The target is a condensation domain-containing protein, possibly just one domain of it.

Target sequence: MNPTQYMYLGPNRPFGLPLVTRAIFRGDPEKTFPQLSALFEQHKELRTLFVPVAELATSRMLLTMQGTALHNAYAAIKSASAKARK

Starting nanobody, numbered sequentially along the chain: QVQLQESGGGLVQAGGSLRLSCAASGSNSDFNFWGWYRQAPGKEREQVAGIHRSFYADYADSVKGRFTISRDNDTVYLQMNSLKPEDTAVYYCAALLLLGEGSDQPKLYWGQGTQVTVSS

Backbone model:
Amino acid sequence: MNPTQYMYLGPNRPFGLPLVTRAIFRGDPEKTFPQLSALFEQHKELRTLFVPVAELATSRMLLTMQGTALHNAYAAIKSASAKARK
Amino acid sequence: QVQLQESGGGLVQAGGSLRLSCAASGSNSDFNFWGWYRQAPGKEREQVAGIHRSFYADYADSVKGRFTISRDNDTVYLQMNSLKPEDTAVYYCAALLLLGEGSDQPKLYWGQGTQVTVSS
């Protein structure tokens, strides 16, 4: 059984991590970036931005629609990441 | 012409349960995504739960462990357990088609809403 692939759909370099939009992860992203475990607890919207590749077409559309969890998560992480750079 | 209709709302005591349903009519389309949203007076509408065609589901933190979204054919459900007064809101279902009927553009369809009131 192949591990689920996830794509990151959030803003580039969130909280200073070397993570770019559309990066692909085979399995849980926390295994590649252990810092994500703490960040997920501090910024719960961040986990929402890692979507299964099988749902990518749908997720990219939802990202553009106001009121969706993906759209709101993107905005929240962009704002939180910008404030953390202070 | 796709129409979505919610049902199952009502008044319930805190700790109680409700099961919302949303049925699509006017189309035999297999929707790419179903979502449940809610809006309380003076607050922004928020997604409570969503479910994809693959049955991948996502939940707002405030309802994880208490609410369960499910789908079959042209209907989506929201099982709401351990209800709290803060869950009081108008609940809306929404459905997404990436290739809308008679259109090459994605379309998000909305229901009319059903009131859920949780008394303390």

All structures and outcomes here are computed predictions, and none has been tested in the laboratory.

We begin with Leu98→Val in the binder's CDR3, where the leucine rests against the target's Ala57, Thr58 and Met61. The predicted consequence for complex formation is a loss. The mutant has no reliable pose, so its contacts are unknown. Valine is shorter and branches next to the backbone, and it may fail to reach this helical patch. The starting design remains our baseline, the best design so far.

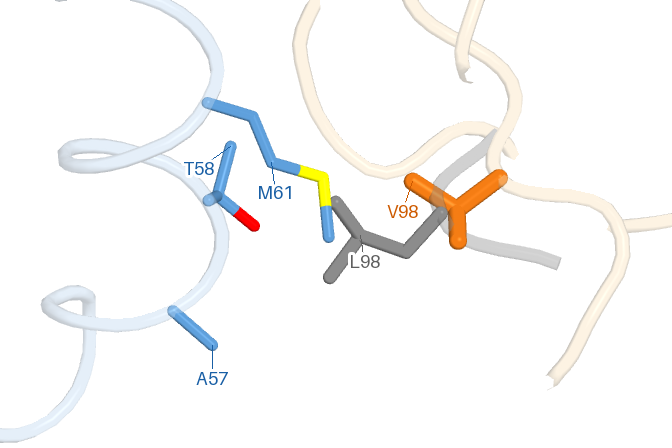
Leu98→Val beside target Ala57, Thr58 and Met61, with the old side chain gray, the new one orange and the target's residues blue. Throughout, dashed lines are the polar contacts of just the one model drawn; the text goes by what most predictions agree on, which may be fewer bonds.

Next comes Asp58→Ile in CDR2, where the aspartate only grazes the target's Thr48 and Ala69. With this swap, the modelled complex seems about as tightly bound as the baseline. Isoleucine packs against Ala69, and binder Lys64 gains a hydrogen bond to the backbone of target Lys44. However, binder Gln47 stops packing against Ala69, and binder Leu96 loses target Met61. Gains and losses plausibly cancel, and Asp58 stays.

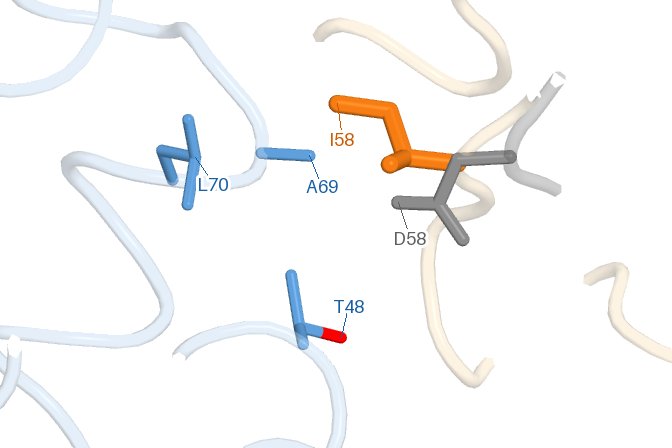
Asp58→Ile with target Thr48, Ala69 and Leu70.

Now consider His52→Tyr, also in CDR2. The histidine hydrogen-bonds to target Glu55 and lies against both Glu55 and Thr58. Swap in tyrosine and the nanobody ends up a stronger predicted binder. The hydrogen bond to Glu55 goes, but the ring keeps the packing, extends it to target Leu62 and hydrogen-bonds to target Ser59. Nearby, binder Asn32 meets target Thr58, while binder Ser54 adds packing and a backbone hydrogen bond with Glu55. A longer ring with a polar tip seems to suit this partly greasy, partly polar surface. This mutant becomes the baseline.

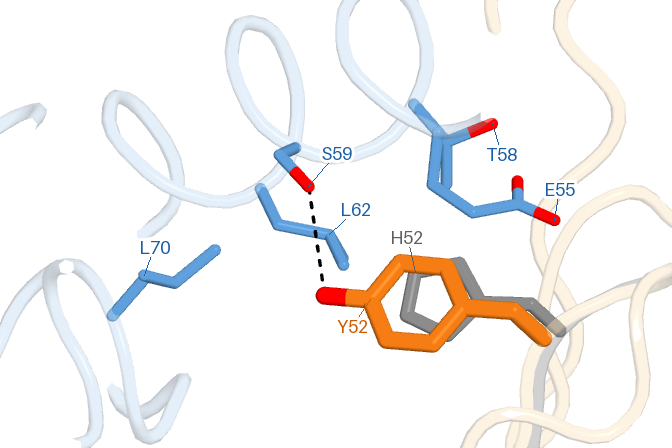
His52→Tyr with target Glu55, Thr58, Ser59, Leu62 and Leu70.

Leu108→Gln changes a CDR3 residue that packs against target Met65. What this does to predicted binding is strengthen it. Yet the glutamine hardly brushes Met65, so the contacts do not explain the gain. A polar side chain might simply be more comfortable at a partly exposed position. The baseline now carries Tyr52 and Gln108.

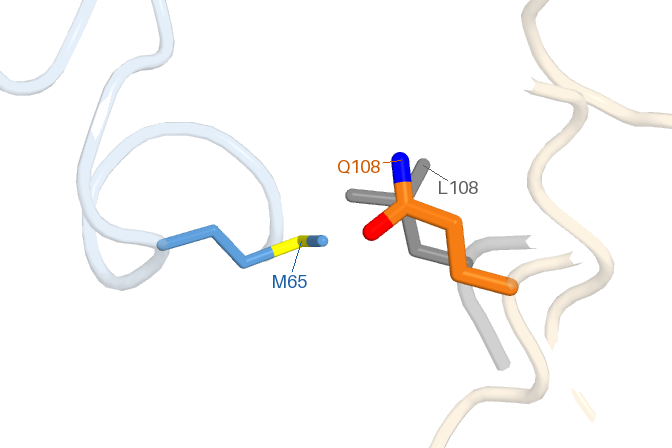
Leu108→Gln with target Met65.

Tyr52→Thr replaces the ring that covers target Glu55, Thr58 and Leu62 and hydrogen-bonds to Ser59. The predicted binding outlook is strongly negative, and no dependable pose emerges. Threonine retains a hydroxyl but probably cannot span the same surface. We keep the tyrosine.

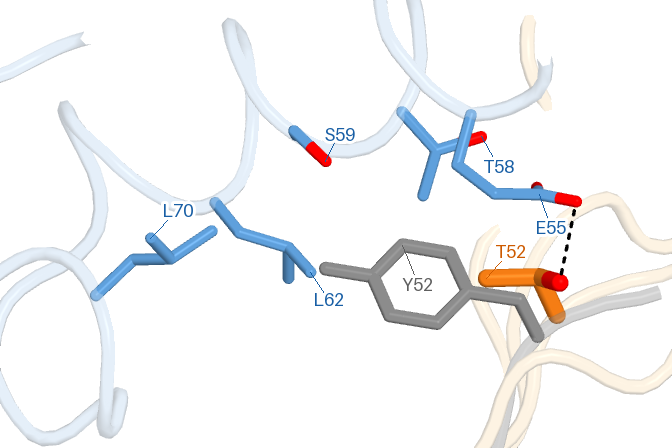
Tyr52→Thr with target Glu55, Thr58, Ser59, Leu62 and Leu70.

In CDR1, Phe33→His alters a ring that leans on target Thr58 and Leu62. With histidine in place, the target is predicted to be engaged far worse than by the baseline, and the binder's placement is uncertain. In these surroundings, a smaller, more polar ring may be a poor partner for the leucine. Phe33 stays.

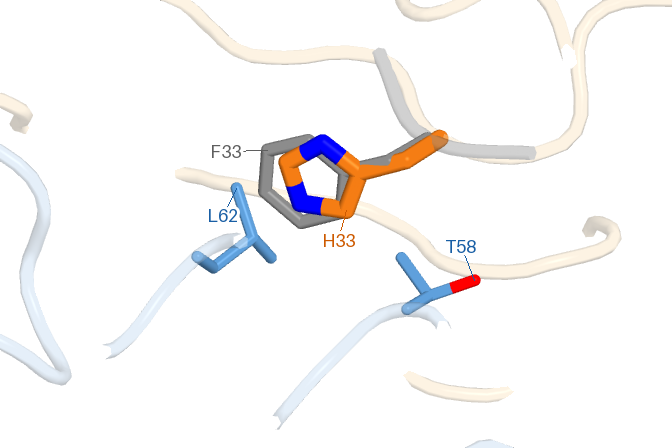
Phe33→His, overlaid on the earlier design's pose, with target Thr58 and Leu62.

The next mutant combines Arg53→Glu and Ser54→Asn in CDR2 with Leu96→Ile and Leu98→Ile in CDR3. Arg53 skims target Glu55, which Ser54 packs against and hydrogen-bonds through both side chain and backbone. Leu96 touches target Leu62 and Met65, and Leu98 touches target Ala57, Thr58 and Met61. For complex formation, the computed result is a large loss, with no trustworthy pose. A new negative charge near Glu55 could be repulsive, and the isoleucines could fit poorly, but we cannot separate these effects. None of the swaps is kept.

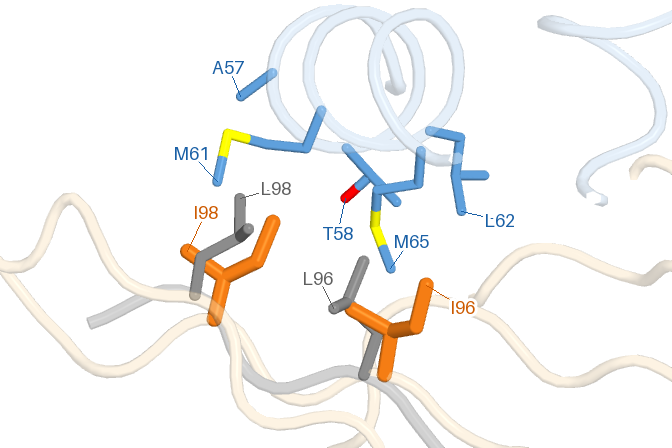
Leu98→Ile and Leu96→Ile with target Ala57, Thr58, Met61, Leu62 and Met65.

Tyr52→Gly removes the whole side chain that reaches target Glu55, Thr58, Ser59 and Leu62. The predicted complex seems far more loosely bound, and its geometry is unresolved. Presumably nothing else in this sequence makes up for the missing ring. The baseline is unchanged.

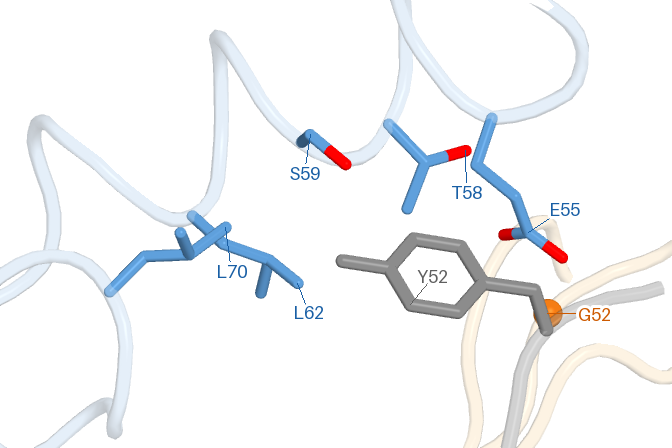
Tyr52→Gly with target Glu55, Thr58, Ser59, Leu62 and Leu70.

Back in CDR3, Pro106→Gly changes a residue that sits against target Met61. Make this swap and the nanobody is expected to bind much like the baseline. Glycine keeps only a glancing contact with Met61, which suggests that neither the proline's packing nor its rigidity contributes much. With no gain on offer, Pro106 stays.

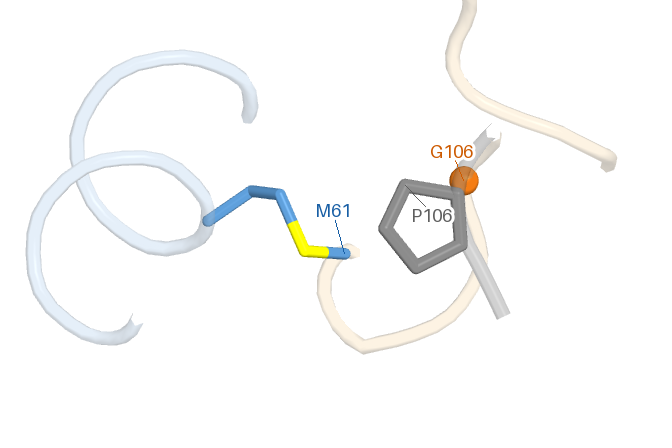
Pro106→Gly with target Met61.

Ser54→Gly takes away the serine side chain that packs against target Glu55 and supplements a backbone hydrogen bond to it. The effect on predicted binding is to weaken it greatly, leaving no credible pose. A hydroxyl is a good partner for a carboxylate, and losing it may unfasten this part of CDR2. Extra backbone flexibility could also contribute. We retain the serine.

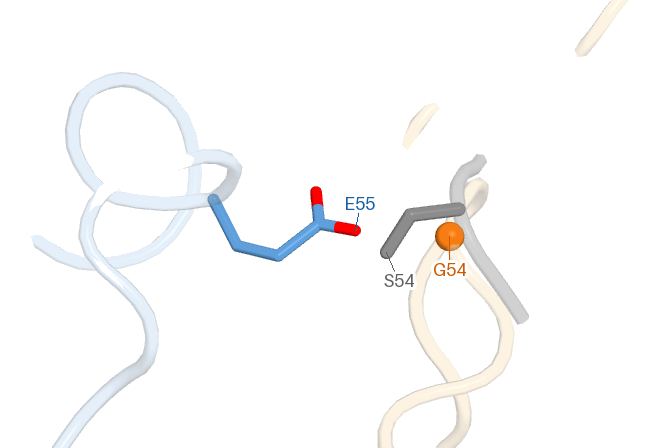
Ser54→Gly with target Glu55.

Tyr52→Asn puts a short amide in place of the ring contacting target Glu55, Thr58, Ser59 and Leu62. Here the predicted outlook for binding is very poor, and the mutant cannot be placed with confidence. Taken with threonine and glycine, this suggests that the current baseline depends on the ring's reach and area, which hydrogen-bonding ability alone does not replace. Tyr52 remains.

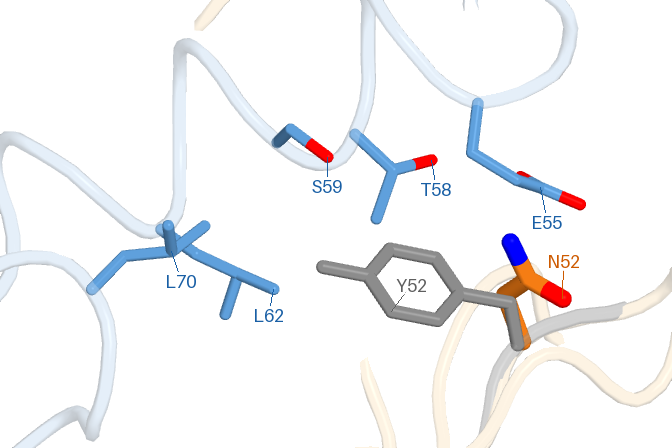
Tyr52→Asn, overlaid on the earlier design's pose, with target Glu55, Thr58, Ser59, Leu62 and Leu70.

Asp58→Ser changes a binder residue that now makes only a faint contact with target Ala69. With serine there, modelled engagement of the target is far worse than the baseline's, and no firm pose is found. So faint a contact does not explain the loss, especially as isoleucine was tolerated earlier. The swap is dropped.

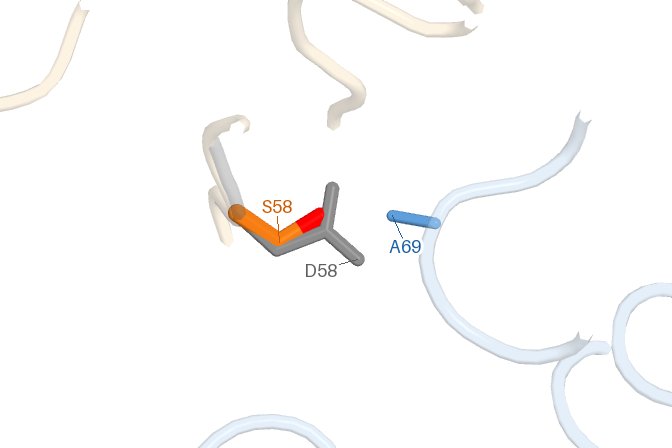
Asp58→Ser, overlaid on the earlier design's pose, with target Ala69.

Leu96→Pro acts near the start of CDR3, where leucine nestles against target Leu62 and Met65. The predicted consequence for the complex is a severe loss, with the pose left in doubt. Proline has less hydrophobic reach, lacks a backbone NH and restricts the chain, so it may disturb both the contact and the loop. Leu96 is retained.

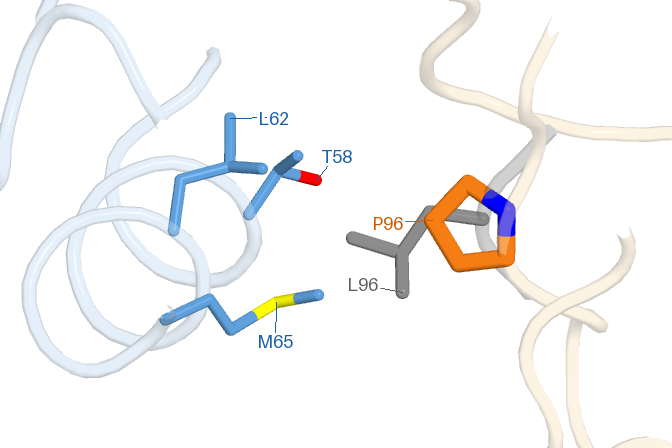
Leu96→Pro, overlaid on the earlier design's pose, with target Thr58, Leu62 and Met65.

Now take Asn32→His, Phe33→Ile, Ser54→Arg and Pro106→Arg together. In CDR1, Asn32 grazes target Thr58, and Phe33 covers Thr58 and Leu62. Ser54 holds target Glu55, and Pro106 meets target Met61. With these swaps, the computed complex seems much looser, and there is no reliable arrangement to inspect. Arginine might pair with Glu55 in principle, but it is far bulkier than serine, and the ring at binder position 33 is gone too. No single swap can be blamed, and the baseline stands.

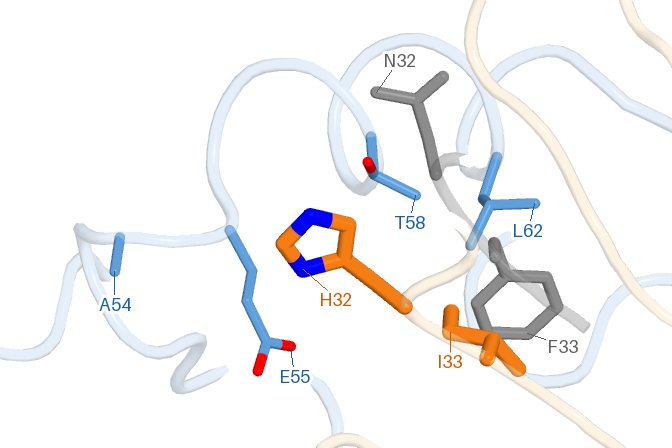
Phe33→Ile and Asn32→His with target Ala54, Glu55, Thr58 and Leu62.

Phe33→Leu puts a branched hydrocarbon where the ring meets target Thr58 and Leu62. Swap it in and we have a far weaker predicted binder, without a settled pose. Hydrophobicity alone appears insufficient, and the flat shape of a ring may matter as well. Phenylalanine is kept.

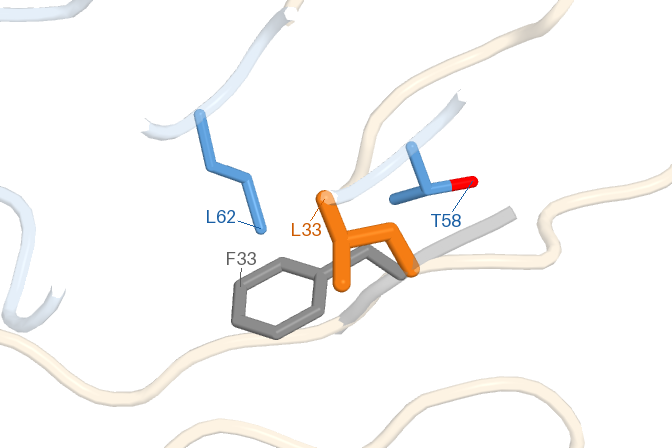
Phe33→Leu, overlaid on the earlier design's pose, with target Thr58 and Leu62.

Another mutant brings together Phe33→His in CDR1 with Tyr52→Gly, Phe55→Trp and Asp58→Ile in CDR2. Phe33 rests on target Thr58 and Leu62, and Tyr52 spans target Glu55, Thr58, Ser59 and Leu62. Binder Phe55 has no lasting contact with the target, while Asp58 just brushes target Ala69. What this combination does to predicted binding is strengthen it, and it becomes the baseline.

His33 keeps the phenylalanine's partners, Gly52 and Trp55 touch Glu55 only lightly, and Ile58 packs against target Ala69 and Leu70. Binder Arg53 gains a backbone hydrogen bond to Glu55, and Gln108 now packs against target Met65. Notice that His33 and Gly52 were each very damaging alone, Ile58 was neutral in the starting design, and Trp55 has no separate test. Removing the tyrosine may let CDR2 settle differently when the other swaps support it, but the credit belongs to the combination.

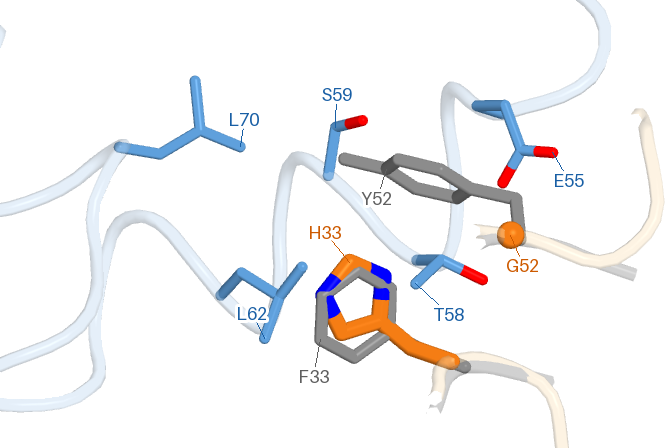
Tyr52→Gly and Phe33→His with target Glu55, Thr58, Ser59, Leu62 and Leu70.

On this baseline we examine Ser29→Ile and His33→Asp in CDR1, with Ala57→Thr and Ile58→Leu in CDR2. Binder Ser29 and Ala57 have no persistent target contacts. His33 lies against target Thr58 and Leu62, and Ile58 against target Ala69 and Leu70. The predicted binding outlook is sharply negative, with no convincing pose. Replacing a ring with a charge beside Leu62 is a plausible cause, though the other swaps may share the blame. All are discarded.

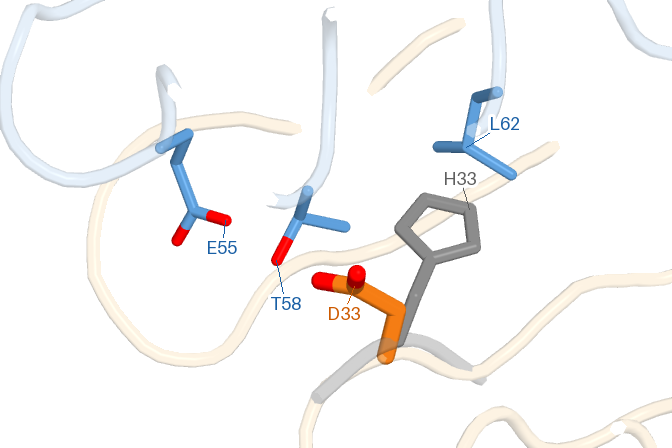
His33→Asp, overlaid on the earlier design's pose, with target Glu55, Thr58 and Leu62.

Next we combine Tyr56→Asn in CDR2 with Leu96→Gln, Pro106→Trp and Gln108→Val in CDR3. Tyr56 packs against target Pro52 and hydrogen-bonds to the backbone of target Phe50. Leu96 contacts target Leu62 and Met65, Pro106 contacts Met61, and Gln108 contacts Met65. With these in place, the target is predicted to be engaged much less well than by the baseline, and the pose is indeterminate. Losing the tyrosine ring and making position 96 polar could both hurt, but neither is tested alone. We keep the baseline.

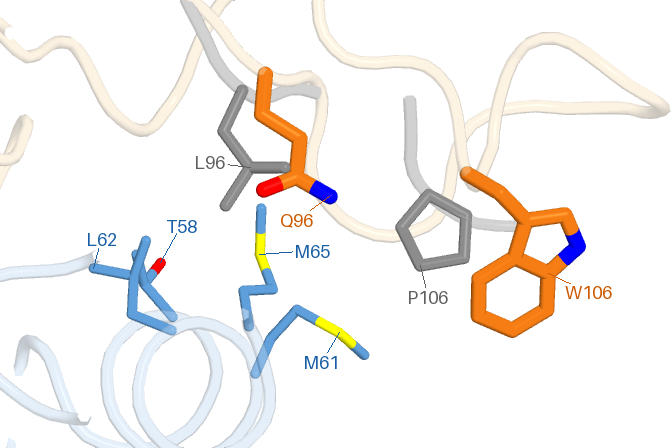
Pro106→Trp and Leu96→Gln, overlaid on the earlier design's pose, with target Thr58, Met61, Leu62 and Met65.

Gly52→Arg adds a long, positive side chain where glycine scarcely meets target Glu55. The predicted consequence for complex formation is a large loss. Arginine does pack against target Glu55 and Thr58 and hydrogen-bond to Ser59, and binder Ile58 picks up target Thr48. But His33 loses Thr58, Arg53 loses its backbone hydrogen bond to Glu55, and Lys64 loses its hydrogen bond to Thr48. The added bulk seems to shift the neighbours out of place, so good local contacts can come at a cost to the whole interface. Gly52 stays.

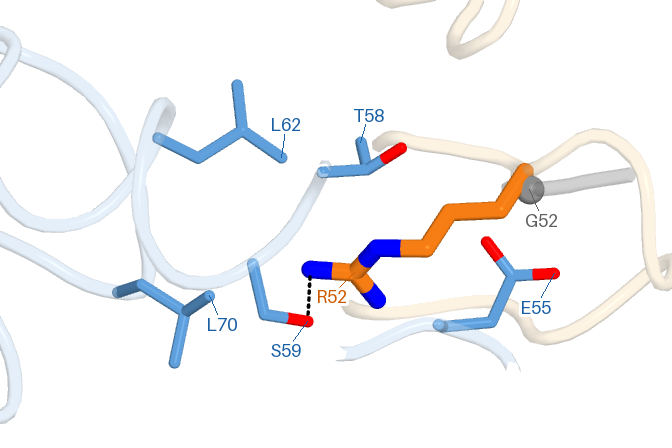
Gly52→Arg with target Glu55, Thr58, Ser59, Leu62 and Leu70.

The best design overall therefore carries Phe33→His, His52→Gly, Phe55→Trp, Asp58→Ile and Leu108→Gln. It is predicted to bind far better than the starting nanobody, and its interface is modelled with confidence.

Final sequence: QVQLQESGGGLVQAGGSLRLSCAASGSNSDFNHWGWYRQAPGKEREQVAGIGRSWYAIYADSVKGRFTISRDNDTVYLQMNSLKPEDTAVYYCAALLLLGEGSDQPKQYWGQGTQVTVSS

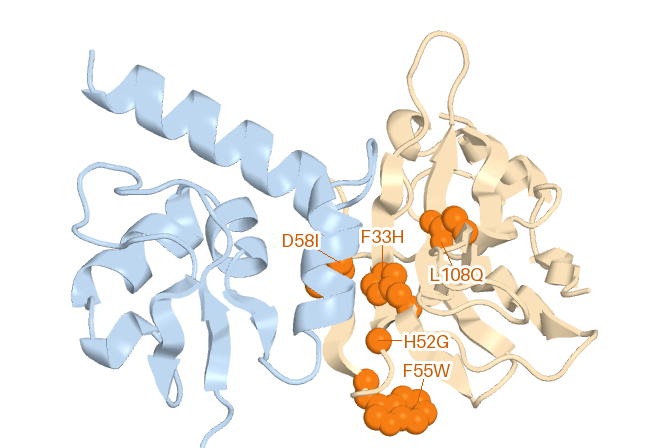
The final complex, with the target pale blue, the binder pale orange and the side chains that differ from the start as orange spheres.

So what does this target want? The predictions favor covering its helical patch of Ala57, Thr58, Met61, Leu62 and Met65 with leucines at binder positions 96 and 98 and a ring at 33. They favor a small hydrogen-bonding serine at binder position 54 to hold target Glu55, helped by the backbone of Arg53. At the margin, they prefer glutamine to leucine at 108 and tolerate glycine as well as proline at 106.

Other contacts in the final model are less well tested. Binder Tyr56 meets target Phe50 and Pro52, and Ile58 gives target Ala69 and Leu70 a hydrophobic partner. In the framework, Gln47 hydrogen-bonds to the backbones of target Gly67 and Ala69, Lys64 hydrogen-bonds to the target's Lys44 backbone and Thr48, and Asp61 packs against target Lys44 and Glu45 despite sharing the latter's charge.

The predictions disfavor shortening Leu98, removing the hydroxyl of Ser54, and placing proline at 96, leucine at 33 or serine at 58. At binder position 52, the preference depends on the neighbours: tyrosine is favored alongside Phe33, whereas glycine succeeds in the company of His33, Trp55 and Ile58, where arginine is best avoided. These positions should be chosen as a set.